# Mutations in a minibinder against a RelE/ParE family toxin

The target is a type II toxin-antitoxin system RelE/ParE family toxin from Chloroflexota.

Target sequence: MMLNERPEPVYEVKTASRRVERQLDKVDDEIYPKVAEAIESPADNPRPFGVKKLAGRVHRIRVGPYRIIYSIYDREKVVVIDKVDRRKERTHRQF

Starting binder sequence: EELEEIVEELIRLLDEFISADNYLARRFVRRFMKRLESGEASLEELAAYLRFLIRVMRRSPAYDPYRFEFEELLRRLERREEE

All structures and changes in binding described here are computed predictions, not confirmed by measurement.

1. How would you characterise the impact of lysine in place of the binder's Tyr23 on the bound state? Its predicted stability is essentially unaltered. Neither the starting design nor this candidate settles reliably on the target, so there are no contacts to compare. The starting design remains the running best.

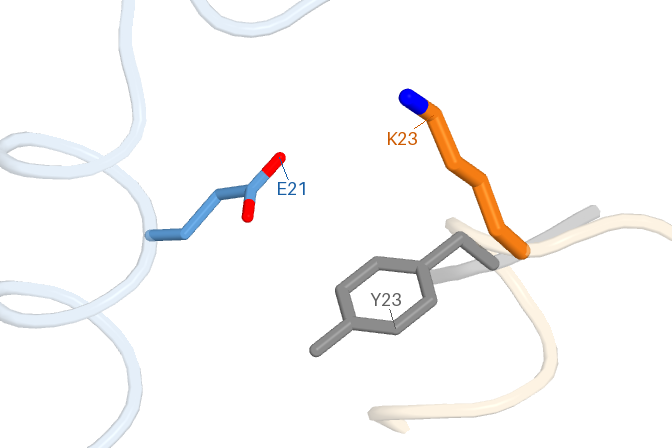
Lysine in place of Tyr23 near the target's Glu21, with the old side chain gray, the new one orange and target residues blue. Dashes in these pictures mark polar contacts in a single prediction; the text follows the consensus of the predictions, so the two can differ.

2. Does arginine in place of the binder's Leu24 render it less effective at binding the target? No; it is predicted to be about equally effective. This second-helix mutation also leaves the binding arrangement uncertain, so it says little about what the position prefers. It is not kept.

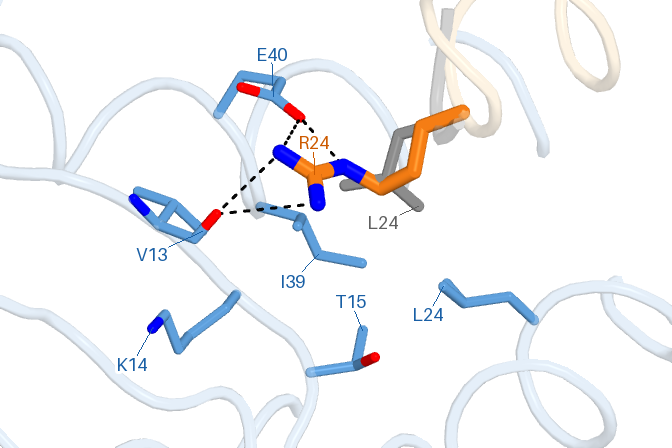
Arginine in place of Leu24, with the target's Val13, Thr15 and Ile39.

3. Is isoleucine in place of Tyr49 expected to increase the binder's affinity? Yes, a large increase is expected. The binder now adopts a well-defined position, with Ile49 in its third helix resting against the target's Pro33. A compact hydrophobic side chain plausibly fits the proline ring where bulky tyrosine cannot. This candidate becomes the running best.

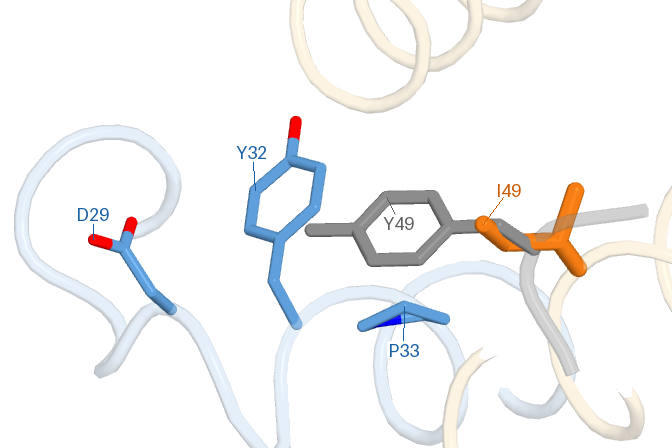
Isoleucine in place of Tyr49, with the target's Asp29, Tyr32 and Pro33.

4. What consequence does leucine in place of the binder's Arg31 have for binding? Predicted binding becomes much weaker. From the second helix, arginine hydrogen-bonds to the target's backbone at Asp25 and Val27, forms a salt bridge with Asp29 and lies against Tyr32. Leucine can supply none of those polar links, which probably explains why the complex loses its defined arrangement. Arg31 stays.

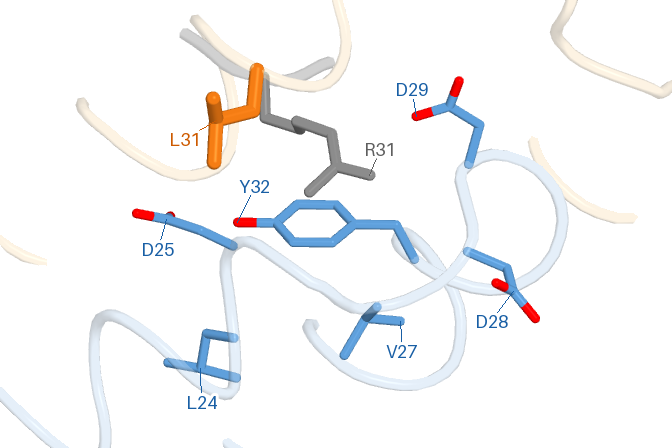
Leucine in place of Arg31, laid onto the earlier design's pose, with the target's Asp25, Val27, Asp29 and Tyr32.

5. How does methionine in place of the binder's Phe32 affect the bound state? The modelled bound state is greatly destabilised. The second-helix phenylalanine sits against the target's Tyr32, Pro33 and Ala36, whereas the candidate has no dependable placement. Methionine is hydrophobic too, so this patch seems to need a broad, rigid ring. Phe32 is retained.

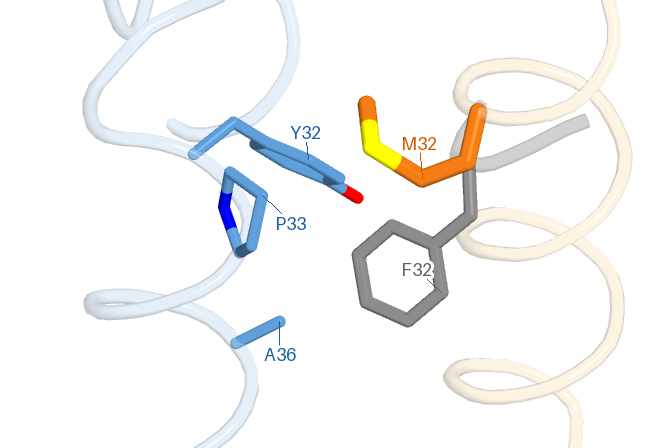
Methionine in place of Phe32, with the target's Tyr32, Pro33 and Ala36.

6. Does tyrosine in place of Phe52 make the binder less effective? Yes, far less effective in the prediction. Phe52, in the third helix, lies along the target's Ala36, Glu37 and Glu40. Adding just a hydroxyl leaves the docking uncertain, perhaps because that group lacks room or is buried without a partner. The mutation is dropped.

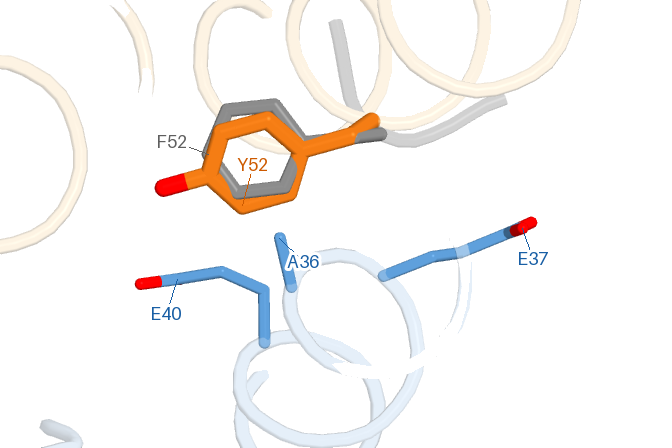
Tyrosine in place of Phe52, with the target's Ala36, Glu37 and Glu40.

7. Should alanine in place of the binder's Met57 raise affinity? Yes, an increase is expected. Neither side chain touches the target consistently, so the contacts do not explain the gain. Alanine favors helices and might steady the third helix. The running best now carries Ile49 and Ala57.

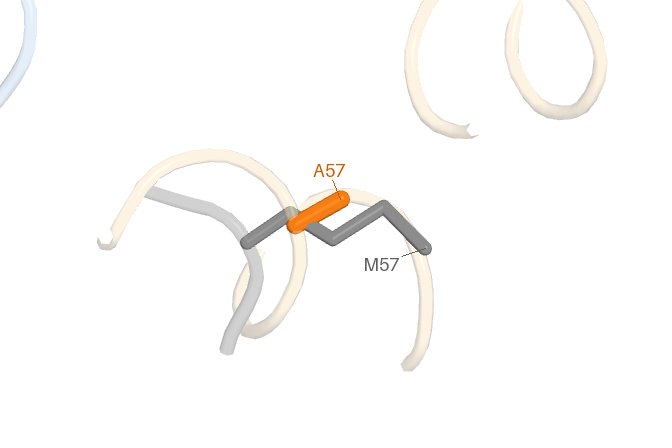
Alanine in place of Met57, with no target residue close enough to be drawn.

8. What does glutamate in place of the binder's Arg58 do to binding? Binding is predicted to become much weaker. The third-helix arginine leans on the target's Pro7, and with glutamate no reliable complex emerges. That contact seems too modest to explain the loss; a negative charge may be repelled by the acidic target surface nearby. Arg58 stays.

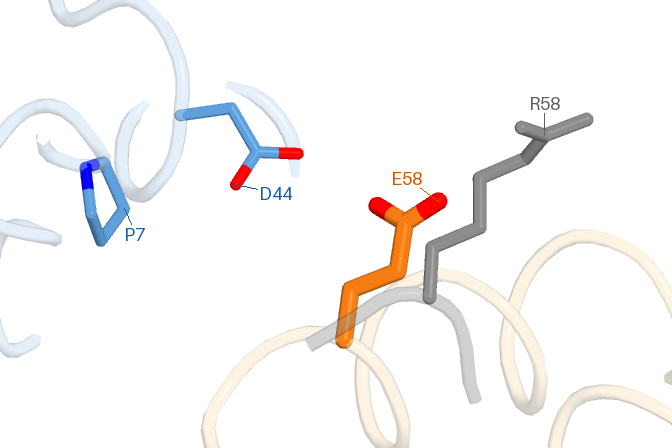
Glutamate in place of Arg58, with the target's Pro7 and Asp44.

9. What is the impact of phenylalanine in place of the binder's Arg55 on the bound state? The computed bound state is destabilised. From the third helix, arginine forms salt bridges with the target's Glu37 and Asp44 and touches Glu40 and Ser41. Phenylalanine reaches Glu40, Ser41 and Asp44 but cannot pair with their charges where they carry one, the likely cost. The binder's Phe32 also loses contact with the target's Ala36, as does the binder's Glu45 with the target's Glu30. The running best is unchanged.

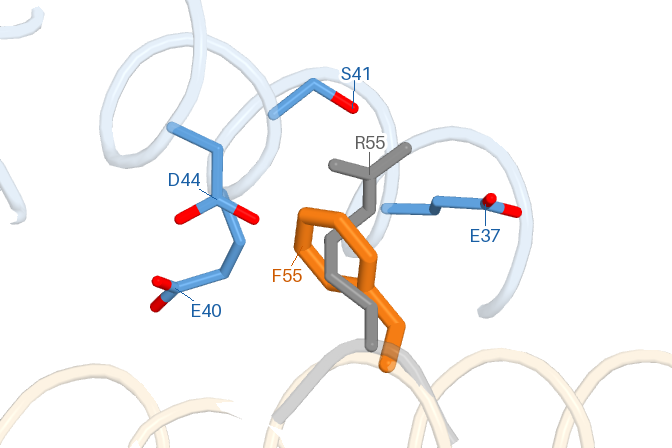
Phenylalanine in place of Arg55, with the target's Glu37, Glu40, Ser41 and Asp44.

10. Does phenylalanine in place of Arg31 render the binder less effective? Yes, it is predicted to be far less effective. Arginine here bonds to the target's backbone at Leu24, Asp25 and Val27, pairs with Asp29 and touches Tyr32. Like leucine, phenylalanine leaves the binder without a settled position, suggesting that hydrophobic bulk cannot replace charge and hydrogen bonds. Arg31 is kept.

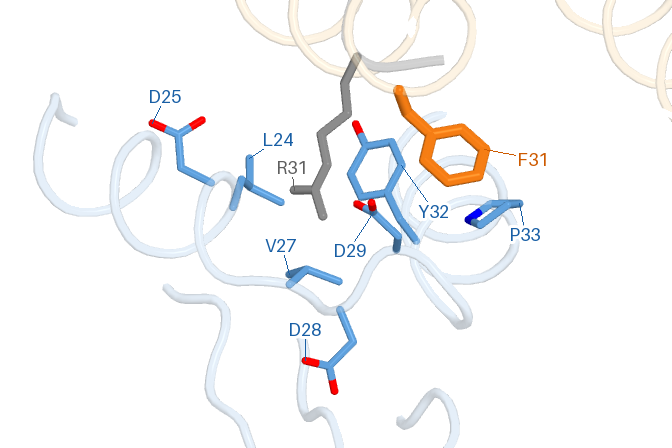
Phenylalanine in place of Arg31, with the target's Leu24, Asp25, Val27, Asp29 and Tyr32.

11. Is leucine in place of the binder's Phe28 expected to increase affinity? No; a large decrease is expected. This second-helix ring nestles among the target's Leu24, Tyr32, Ala36, Ile39 and Glu40, a mostly hydrophobic site. With leucine the docking becomes uncertain, probably because the smaller side chain fills the site poorly. Phe28 stays.

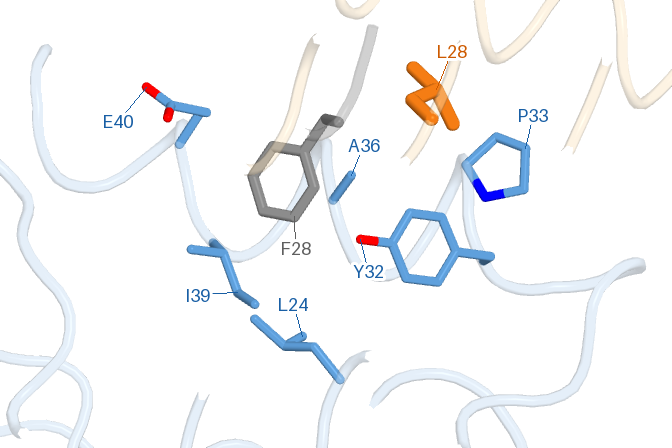
Leucine in place of Phe28, with the target's Leu24, Tyr32, Ala36, Ile39 and Glu40.

12. What consequence does glutamine in place of the binder's Ala25 have for binding? Predicted binding becomes stronger. Alanine only grazes the target's Glu40 from the second helix, while the longer glutamine lies against it and makes a hydrogen bond, a plausible source of the gain. The binder's Val56 and Arg59 also gain contact with Glu40, and its Ala48 with the target's Lys34. In exchange, the binder's Phe28 leaves Glu40 and its Arg31 loses the bond to the target's Leu24 backbone. Gln25 joins Ile49 and Ala57 in the running best.

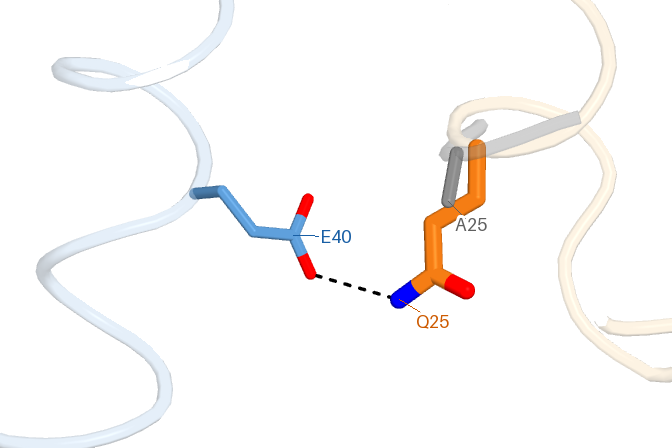
Glutamine in place of Ala25, with the target's Glu40.

13. How would you characterise the impact of lysine in place of the binder's Arg58 on the bound state? It is essentially unaltered in the prediction. Arginine now just brushes the target's Arg6, and lysine just brushes Pro7. Given the glutamate result, charge appears to matter more here than any particular contact. The running best keeps Arg58.

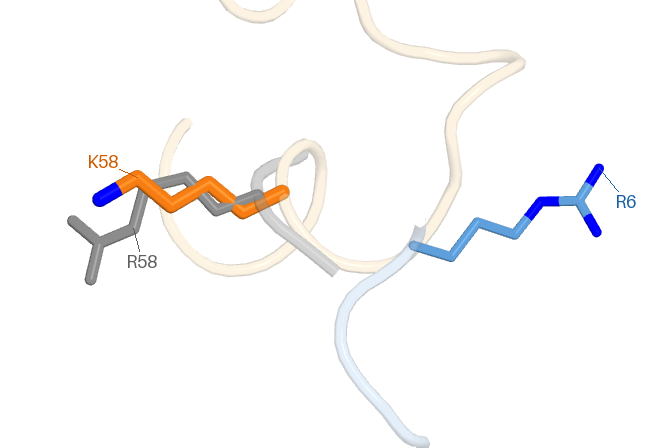
Lysine in place of Arg58, with the target's Arg6.

14. Does serine in place of Arg55 make the binder less effective? Yes, it is predicted to be less effective. Serine hydrogen-bonds to the target's Asp44 but gives up the salt bridges with Glu37 and Asp44 and the packing along Glu40 and Ser41. Since phenylalanine also falls short, this acidic patch seems to favor a long, positive side chain. Arg55 stays.

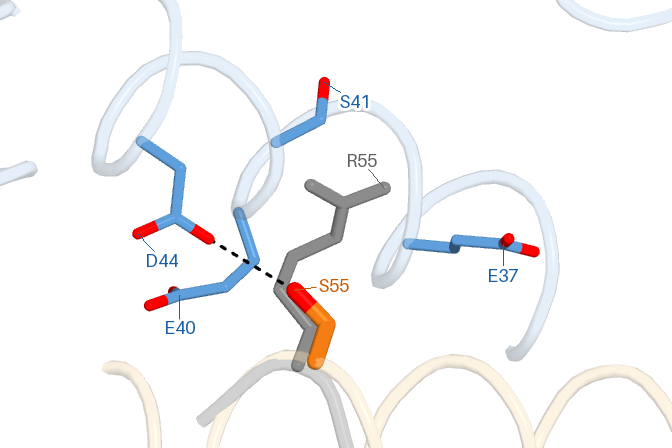
Serine in place of Arg55, with the target's Glu37, Glu40, Ser41 and Asp44.

15. Is histidine in place of the binder's Phe28 expected to raise affinity? No; a steep decrease is expected. Phenylalanine contacts the target's Leu24, Tyr32, Ala36 and Ile39, while the histidine candidate finds no reliable placement. Histidine is aromatic but smaller and more polar; together with leucine, it suggests that the site needs both size and hydrophobicity. The mutation is set aside.

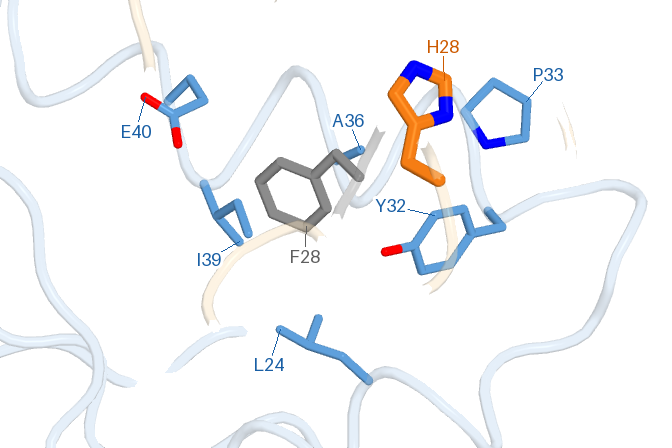
Histidine in place of Phe28, with the target's Leu24, Tyr32, Ala36 and Ile39.

16. What does tryptophan in place of the binder's Leu24 do to binding? Modelled binding becomes much weaker. Leucine rests on Val13 and Thr15 in a target strand, whereas tryptophan meets Ile39 instead. The binder also loses salt bridges from Arg35 to the target's Asp29 and from Arg55 to its Glu37, along with Arg59's packing on Glu40. The large ring probably nudges the whole interface out of alignment. Leu24 is retained.

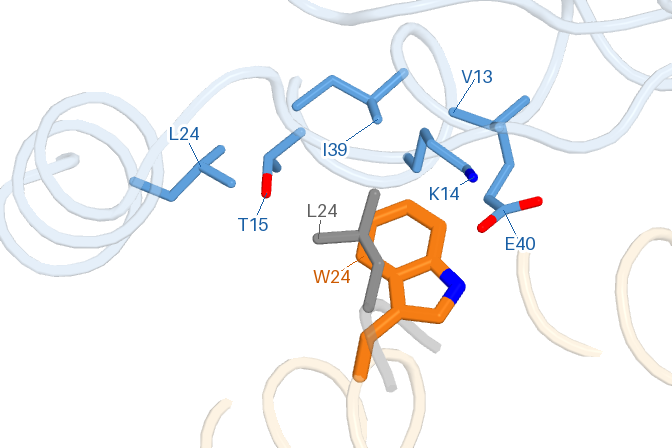
Tryptophan in place of Leu24, with the target's Val13, Thr15 and Ile39.

The best design overall is candidate 12, carrying Gln25, Ile49 and Ala57. It has a well-defined modelled interface and is predicted to bind far better than the starting design.

Final binder sequence: EELEEIVEELIRLLDEFISADNYLQRRFVRRFMKRLESGEASLEELAAILRFLIRVARRSPAYDPYRFEFEELLRRLERREEE

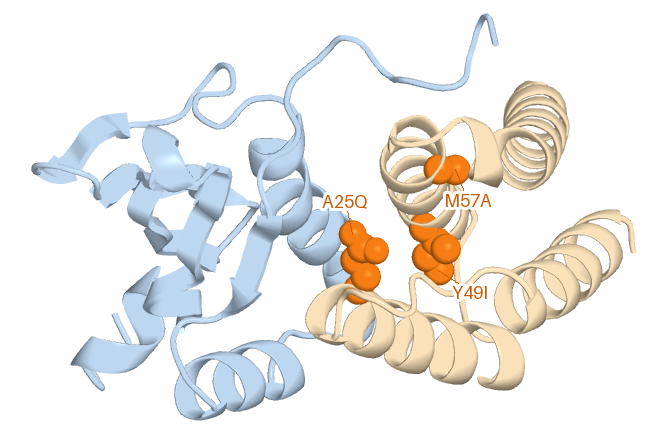
The whole final complex, with the target pale blue, the binder pale orange and side chains that differ from the start as orange spheres.

For this target, the predictions favor a closely fitted hydrophobic centre on the binder's second and third helices. Phenylalanines at binder positions 28, 32 and 52 cover the target's surface around Tyr32, Pro33, Ala36 and Ile39. Isoleucine at 49 suits the target's Pro33, and leucine at 24 suits its Val13 and Thr15.

Around that centre, they favor positive and hydrogen-bonding side chains: the binder's Arg31 for the target's Asp29 and nearby backbone, Arg55 for its Glu37 and Asp44, and Gln25 for its Glu40. The binder's Arg27, Arg35 and Arg59 add modelled salt bridges, though no candidate tests them. Position 58 accepts arginine or lysine, and alanine is preferred to methionine at 57.

The predictions disfavor even conservative replacements of the three phenylalanines, bulky rings at binder positions 24 and 49, uncharged side chains at 31 and 55, and a negative charge at 58.